The target was small ribosomal subunit protein bS6 from Protochlamydia amoebophila.

Target sequence: MSQKVQNLYEGMYVISATLSDDARHKALDRIQTGITGHGGEIKKLHEQGRRRLAYEIDGHREGYYYLVYFTAPSSAISDLWQEYHLNEDLIRFITLRTDEVMEKIEFKTLDEQQ

Starting minibinder, 76 residues: GKEEFEARDPLGGKIVKIYRWRDEDSGSKVVRLVFEDGSWLQLEQQENEPARYRSSNLKLSKKELRAALRYAALFL

Modelled complex:
């Protein structure tokens, strides 16, 4: 019997900049629907915008950065991981367990950090 | 090329080395950031699990820590 412990997570998602705006929003919706479809709840979405990557990832030099705070049962993380690896629109993703939702996020650009 | 780095430190130059490897026992992908004061931050990702991190004693704000982790994730 699987455990239904709900944990808070921070997910970073880098979505391909080669998508149209419509396709990108659908990809973001798919990520959020995937979370809720596995028993999770979206707590906060931060749209960080289109940014140049620090280096080329799988042929991409730019991506759209999103941070999603969500709760989910721990079992959902494995399922989401597998879905994310099949998702060609996701350049990178990371899921970290966290104890708090960040209400304000400033994501420094490469230009701002020079 | 597959990996073209502009090694732009989100913390203004505090990161002096970046290592990446795969742990053969666990299969985890690992990235370690080493800071100018000799401290370090390590991001680890196993299949089907949330990423984890560990560190030495760091003098980073919560915002800086999260920025460093997001930067490390790009190297996984």
């Amino acid at each position: 019997m699987s455990q239904k412990v709900q944990n808070l997570y921070e997910g970073m998602y880098v979505i391909s900049a080669t998508l149209s705006d419509d396709a990108r929003h659908k990809a973001l919706d798919r990520i959020q629907t995937g979370i809720t479809g596995h028993g999770g709840e979206i707590k906060k979405l931060h749209e960080q915008g289109r940014r140049r990557l620090a280096y080329e990832i799988d042929g991409h030099r730019e991506g759209y950065y999103y941070l999603v705070y969500f709760t989910a049962p721990s079992s959902a993380i494995s399922d989401l991981w597998q879905e994310y690896h099949l998702n060609e629109d996701l350049i990178r993703f990371i899921t970290l367990r966290t104890d708090e939702v960040m209400e304000k996020i400033e994501f420094k650009t490469l230009d701002e950090q020079q | 090329g597959k990996e073209e780095f502009e090694a732009r430190d989100p913390l203004g130059g505090k990161i002096v080395k970046i290592y990446r490897w795969r742990d053969e026992d666990s299969g985890s992908k690992v990235v370690r950031l080493v800071f100018e004061d000799g401290s370090w931050l390590q991001l680890e990702q196993q299949e089907n699990e949330p990423a984890r991190y560990r560190s030495s004693n760091l003098k980073l704000s919560k915002k800086e820590l999260r920025a460093a982790l997001r930067y490390a994730a790009l190297f996984l």

All structures and effects on binding were computed, not measured, and reflect how a structure prediction model judged the interface.

## Design 1

The double mutant p.Arg70Lys/p.Phe75His scored below the starting design, which remained the current lead. Binder Arg70 had formed a salt bridge with target Glu10 and rested against Met12 and Leu67, while binder Phe75 had grazed target Tyr55. The mutant could not be placed reliably. Lysine keeps the charge but lacks arginine's broad guanidinium group, a possible cost that could not be separated from that of His75.

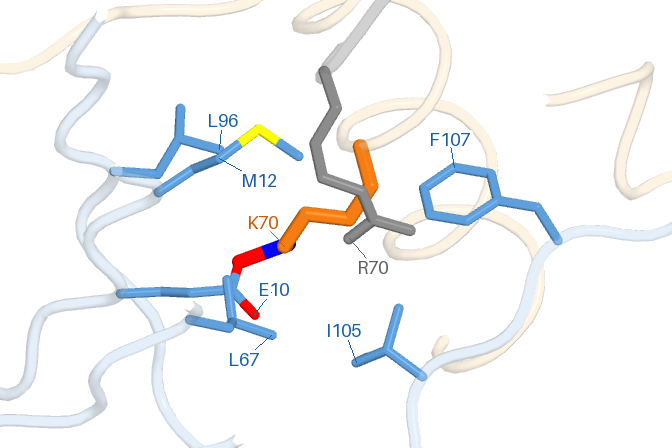
The p.Arg70Lys site, with the old side chain gray, the new one orange and target residues, including Glu10, Met12 and Leu67, blue. Each close-up shows one of several predicted models, with close polar atoms joined by dashes; the text follows the consensus of the predictions, so the two can differ.

## Design 2

With p.Pro10Leu/p.Arg66Gln, predicted binding was about unchanged, and neither mutation was kept. Binder Arg66 had hydrogen-bonded to target Thr98 and leaned on Met102, whereas glutamine only brushed them and Glu10. Binder position 10 stayed marginal, trading a faint contact with target Gln113 for one with Lys108.

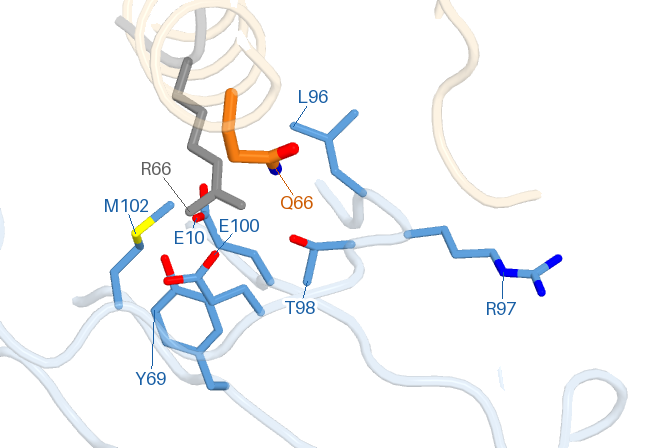
The p.Arg66Gln site beside target Glu10, Thr98 and Met102.

## Design 3

The p.Gly1Leu/p.Ala73Arg design was predicted to bind more weakly than the current lead and was dropped. Binder Gly1 had made no lasting contact, but Ala73 had sat against target Met12 and Ile94. A long, charged side chain probably suited that hydrophobic patch poorly, although the mutant gave no dependable complex in which to check.

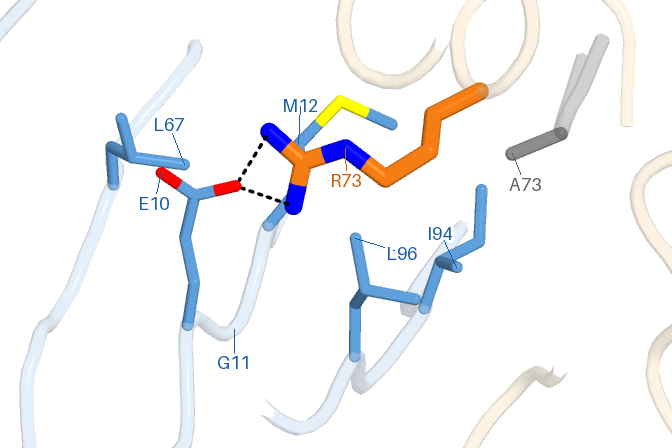
The p.Ala73Arg site with target Met12, Leu67 and Ile94.

## Design 4

Combining p.Ala51Val/p.Phe75Ile gave a design that scored far below the current lead. Binder Ala51 had nestled against target Ile94 and Leu96 while its backbone hydrogen-bonded to that of Thr95. The mutant's placement was uncertain. Branched valine may have crowded this close approach of the backbones, though Ile75 could also have contributed.

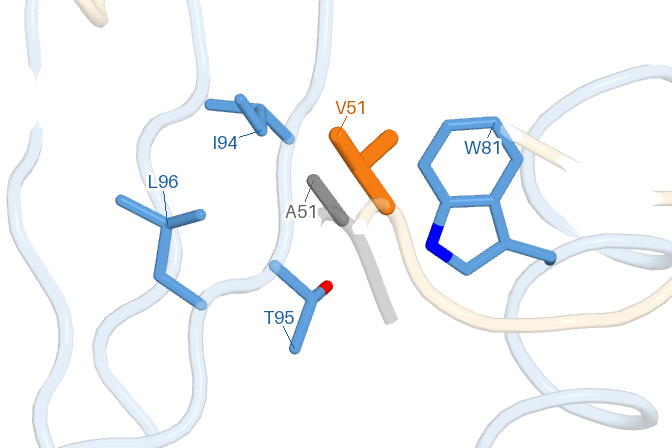
The p.Ala51Val site against target Ile94, Thr95 and Leu96.

## Design 5

The p.Glu47Pro/p.Leu76Ile design was predicted to bind far more tightly and became the current lead. Binder Glu47 had hardly reached target Trp81, but proline lay against it, a pairing that suits an aromatic face and may also have stiffened the loop. Binder Leu76 had only skimmed target Tyr55 and Arg92, whereas isoleucine met Ile94 and made a backbone hydrogen bond to Tyr55.

Nearby, binder Gln45 moved from target Trp81 to Ile94, binder Leu43 reached target Leu96, and binder Asn48 hydrogen-bonded to target Ser78. Either mutation, or both, could have driven the gain.

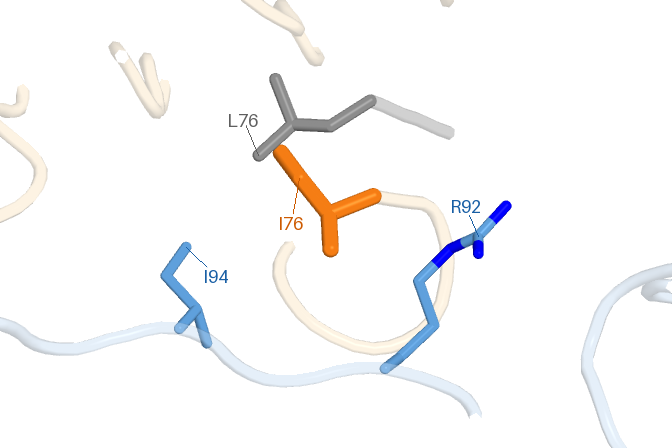
The p.Leu76Ile site beside target Arg92 and Ile94.

## Design 6

Introducing p.Glu6Arg/p.Lys63Arg left the design about level with the current lead, which was retained. Neither binder position held a steady contact in the current lead or in the mutant, consistent with the lack of effect.

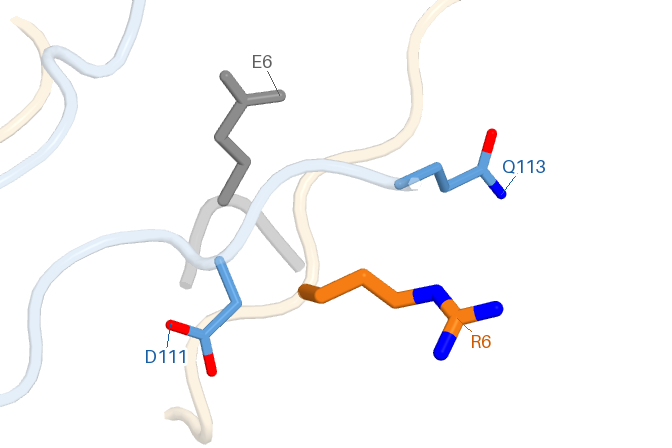
The p.Glu6Arg site near target Asp111 and Gln113, with the old binder laid onto the new pose.

## Design 7

The pair p.Pro50Ala/p.Phe75Tyr scored above the current lead, and both mutations were carried forward. Binder Ala50 kept proline's contact with target Tyr9 but lost Ile77, and binder Tyr75 rested on target Ala54 as phenylalanine had. Elsewhere, binder Arg8 gained contact with target Leu110, and binder Arg66 switched its salt bridge from target Glu10 to Asp99. These small rearrangements did not clearly explain the gain.

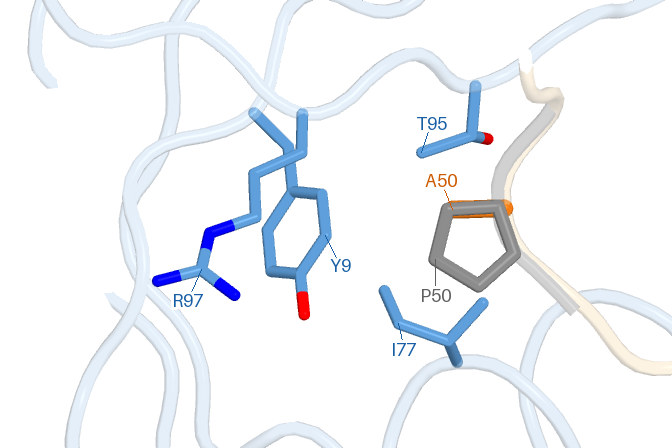
The p.Pro50Ala site with target Tyr9 and Ile77.

## Design 8

Predicted binding was far weaker for p.Lys62Asn/p.Tyr71Gly/p.Tyr75Leu, which was discarded. Binder position 62 exchanged a salt bridge with target Asp99 for a hydrogen bond to Glu100. Binder position 75 moved from target Ala54 to Tyr55, and binder Leu43 lost target Ile94. Position 71 made no steady contact either way, but glycine there may have destabilized the binder's helix.

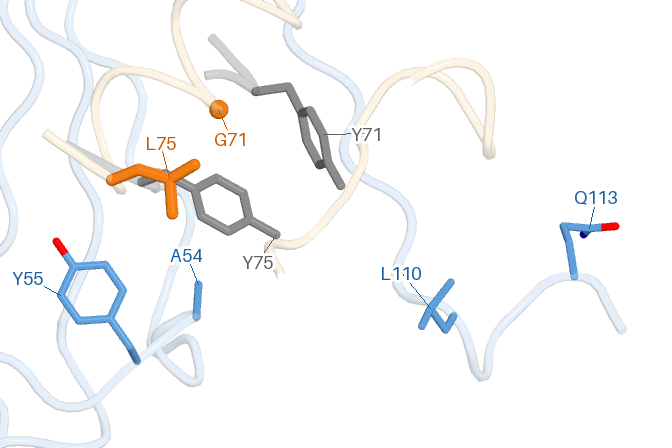
The p.Tyr75Leu/p.Tyr71Gly sites with target Ala54, Tyr55 and Leu110.

## Design 9

The p.Pro47Thr/p.Ala51Tyr design scored far below the current lead. No reliable complex emerged. The mutations removed the binder proline that lay against target Trp81 and put a large ring where alanine had fitted against target Ile94 and Leu96. Crowding at position 51 was plausible, but was not tested alone.

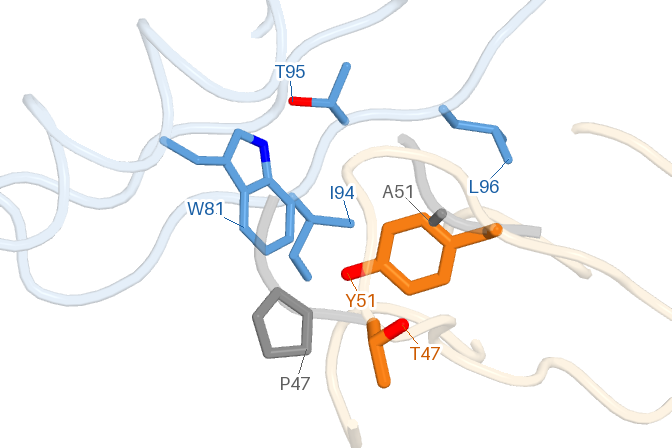
The p.Ala51Tyr/p.Pro47Thr sites with target Trp81, Ile94 and Leu96.

## Design 10

The mutations p.Pro47Glu/p.Ala50Pro/p.Ile76Leu restored three starting residues, and the result was predicted to bind far more weakly than the current lead. The restored residues kept their predecessors' partners, and binder Pro50 even regained target Ile77, so local contacts did not explain the drop. However, binder Leu43 lost target Leu96 and binder Gln45 lost target Ile94, suggesting that the mutated positions influenced how the neighbouring binder strand was seated.

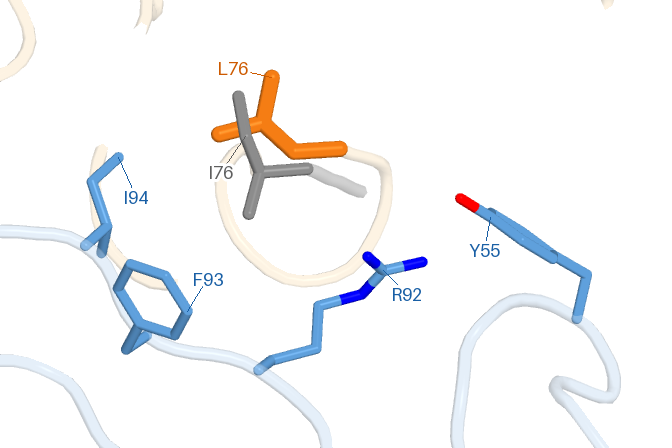
The p.Ile76Leu site among target Tyr55, Arg92 and Ile94.

## Design 11

With p.Arg20Gly/p.Gln46Asp/p.Ala51Leu, the binder scored far below the current lead. Binder Arg20 had lain against target Tyr55 and hydrogen-bonded to it, while binder Gln46 had only grazed target Trp81. As with valine and tyrosine, a design with leucine at binder position 51 could not be placed with confidence. That pattern suggested little room beside target Ile94 and Leu96, though glycine in a binder strand may also have hurt.

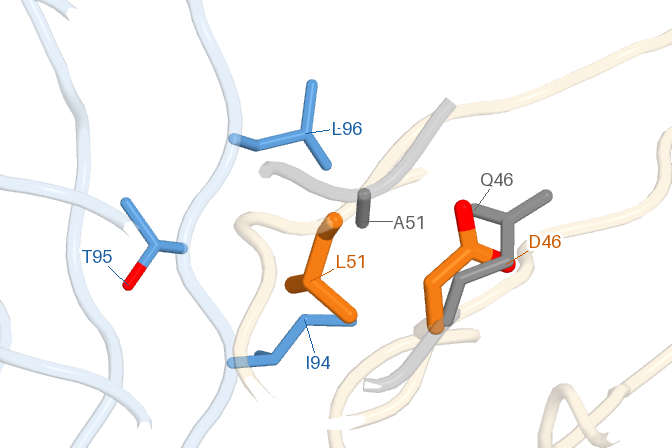
The p.Ala51Leu/p.Gln46Asp sites near target Ile94, Thr95 and Leu96, with the variant laid onto the earlier design's pose.

## Design 12

The p.Phe5Ile/p.Ala51Gly design was predicted to bind far more weakly and was set aside. Binder Gly51 preserved the backbone hydrogen bond to target Thr95 but, lacking a methyl group, lost Ile94 and Leu96. Binder Ile5 lost phenylalanine's contact with target Tyr55. Both mutations removed nonpolar contact, so the cost could not be assigned to one.

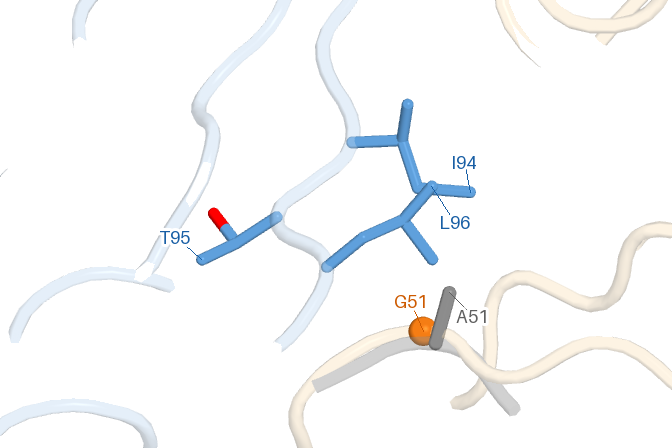
The p.Ala51Gly site against target Ile94, Thr95 and Leu96.

## Design 13

The combination p.Arg20Ala/p.Ile76Trp scored far below the current lead. Binder Ala20 lost arginine's hydrogen bond to target Tyr55 and scarcely reached that residue. Binder Trp76 lay against target Arg92 and Ile94, but without isoleucine's backbone hydrogen bonds to Tyr55 and Arg92. The binder shifted, perhaps to accommodate the indole. Any relief from removing a positive charge near target Arg92 was apparently outweighed.

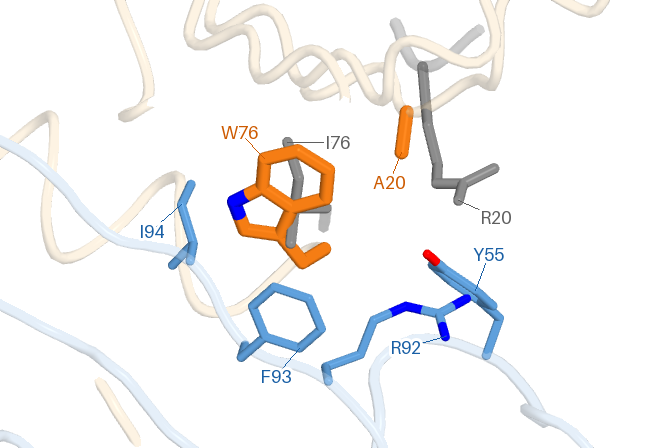
The p.Ile76Trp/p.Arg20Ala sites with target Tyr55, Arg92 and Ile94.

## Design 14

For p.Gln46Phe/p.Tyr75Leu, predicted binding was far weaker than for the current lead. Binder Phe46 only skimmed target Trp81, as glutamine had. Binder Leu75 again engaged target Tyr55 instead of Ala54. The binder moved on the target, and its Ile76 lost the backbone hydrogen bonds to target Tyr55 and Arg92, which may have cost more than the new contacts returned.

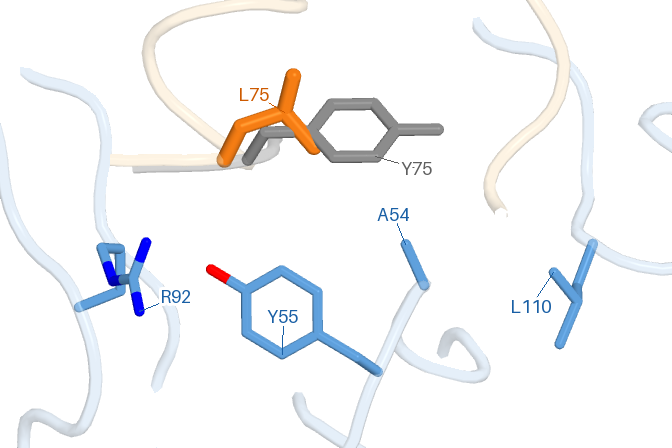
The p.Tyr75Leu site with target Ala54, Tyr55 and Arg92.

## Design 15

The p.Arg8Ile/p.Arg66Met design scored on a par with the current lead and was not adopted. Binder Ile8 lost arginine's contact with target Leu110. Binder Met66 gave up the salt bridge to target Asp99 and only brushed Glu10, Arg97 and Thr98. New contacts, including a hydrogen bond from binder Arg70 to target Tyr69, may have compensated. As in design 2, the charge at position 66 appeared dispensable.

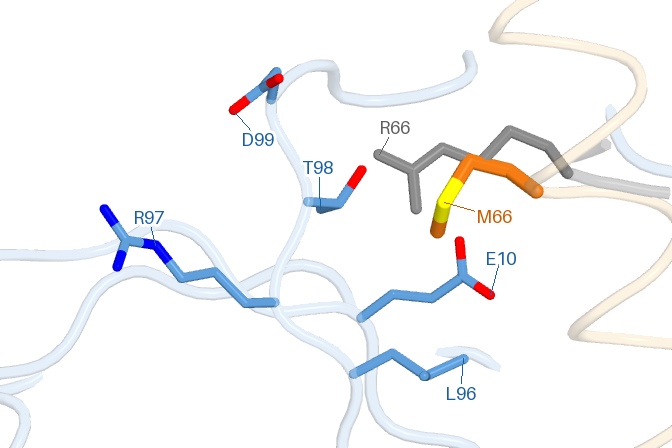
The p.Arg66Met site near target Glu10, Arg97, Thr98 and Asp99.

## Design 16

The triple mutant p.Phe5Arg/p.Pro10Thr/p.Tyr75Leu scored below the current lead. Binder Arg5 lost phenylalanine's contact with target Tyr55, and binder Thr10 lost a faint one with target Gln113. In a shifted complex, binder Leu75 made only glancing contact with target Ala54, Tyr55 and Arg92. Every Leu75 design had fared poorly, suggesting a preference for tyrosine, although other mutations always accompanied it.

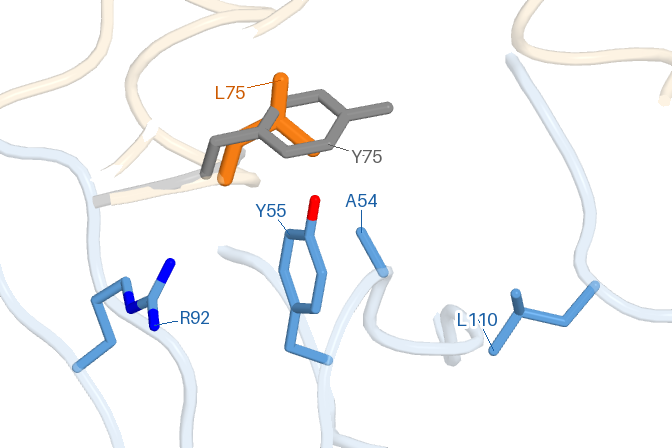
The p.Tyr75Leu site among target Ala54, Tyr55, Arg92 and Leu110.

## Design 17

The p.Tyr71Gln/p.Tyr75Ile/p.Ile76Phe design was predicted to bind far more weakly and was dropped. Binder Gln71 grazed target Lys108 and Leu110, while binder Ile75 left target Ala54 for Tyr55 and Leu110. Binder Phe76 lay against target Arg92 and Ile94 but lost the backbone hydrogen bond to Tyr55. As in design 10, binder Leu43 and Gln45 lost target Leu96 and Ile94, respectively, so the reshaped C-terminus may have unsettled the central packing.

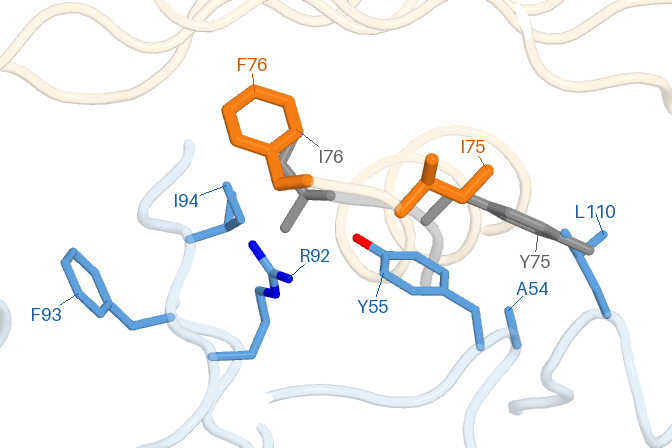
The p.Ile76Phe/p.Tyr75Ile sites with target Ala54, Tyr55, Arg92 and Ile94.

## Design 18

With p.Lys14Gly/p.Gln45Asp/p.Leu74Gln, the design scored above the current lead and replaced it. Binder position 14 had no steady contact before or after. Binder Asp45 stayed against target Ile94 but lost glutamine's hydrogen bond to the Phe93 backbone. Binder Gln74 kept target Phe107 and exchanged Tyr65 for Leu110, while the salt bridge from binder Arg66 returned to target Glu10. The contacts offered no clear reason for the gain.

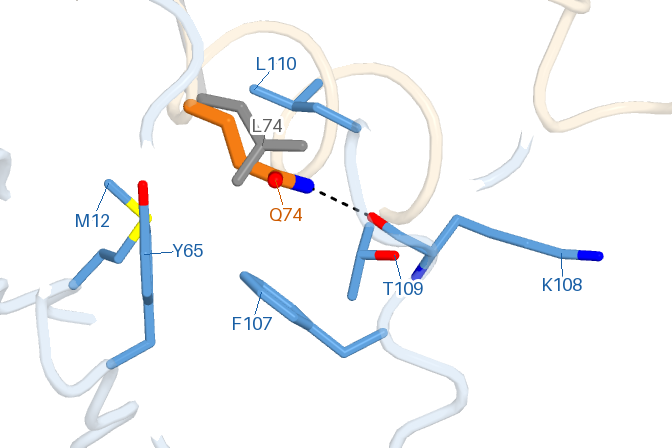
The p.Leu74Gln site with target Tyr65, Phe107 and Leu110.

## What the predictions favored

Design 18 was the best overall and was predicted to bind far more tightly than the start. It carried p.Lys14Gly/p.Gln45Asp/p.Glu47Pro/p.Pro50Ala/p.Leu74Gln/p.Phe75Tyr/p.Leu76Ile, and its interface was modelled with confidence.

Final sequence: GKEEFEARDPLGGGIVKIYRWRDEDSGSKVVRLVFEDGSWLQLEDQPNEAARYRSSNLKLSKKELRAALRYAAQYI

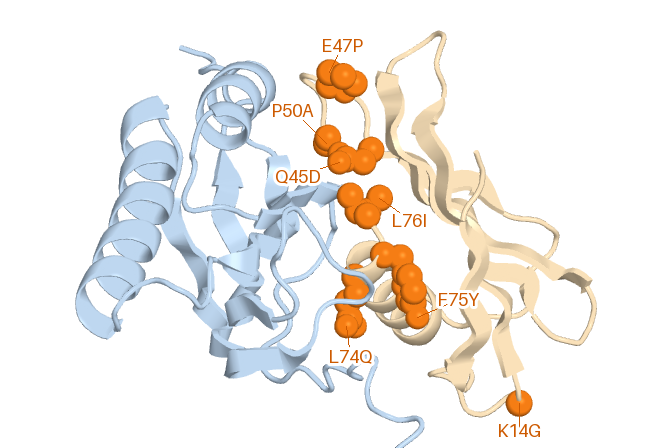
The whole final complex, with the target pale blue, the binder pale orange and side chains that differ from the start as orange spheres.

The predictions favored a close, largely nonpolar fit along the target strand from Ile94 to Leu96. Because mutations always came in groups, each preference was an inference. Alanine suited binder position 51, supplying a methyl group while letting the backbone pair with target Thr95. Binder Leu43 covered the same strand, and small Ala73 fitted against target Met12.

On one flank, the favored binder loop set Pro47 against target Trp81 and Ala50 against target Tyr9, with Asn48 hydrogen-bonding to target Ser78 and Gln82. On the other, the predictions favored binder Tyr75 on target Ala54, and binder Ile76 on target Ile94 with backbone hydrogen bonds to Tyr55 and Arg92. Binder Phe5 and Arg20 also held target Tyr55, and binder Arg70 paired with target Glu10, whereas binder position 66 tolerated neutral residues.

The predictions disfavored designs that enlarged or removed the binder's side chain at position 51, put arginine at 73, or used leucine, isoleucine or histidine at 75. They also went against designs with leucine or a bulky aromatic at 76, and those that gave up Phe5, Arg20, Pro47 or Arg70.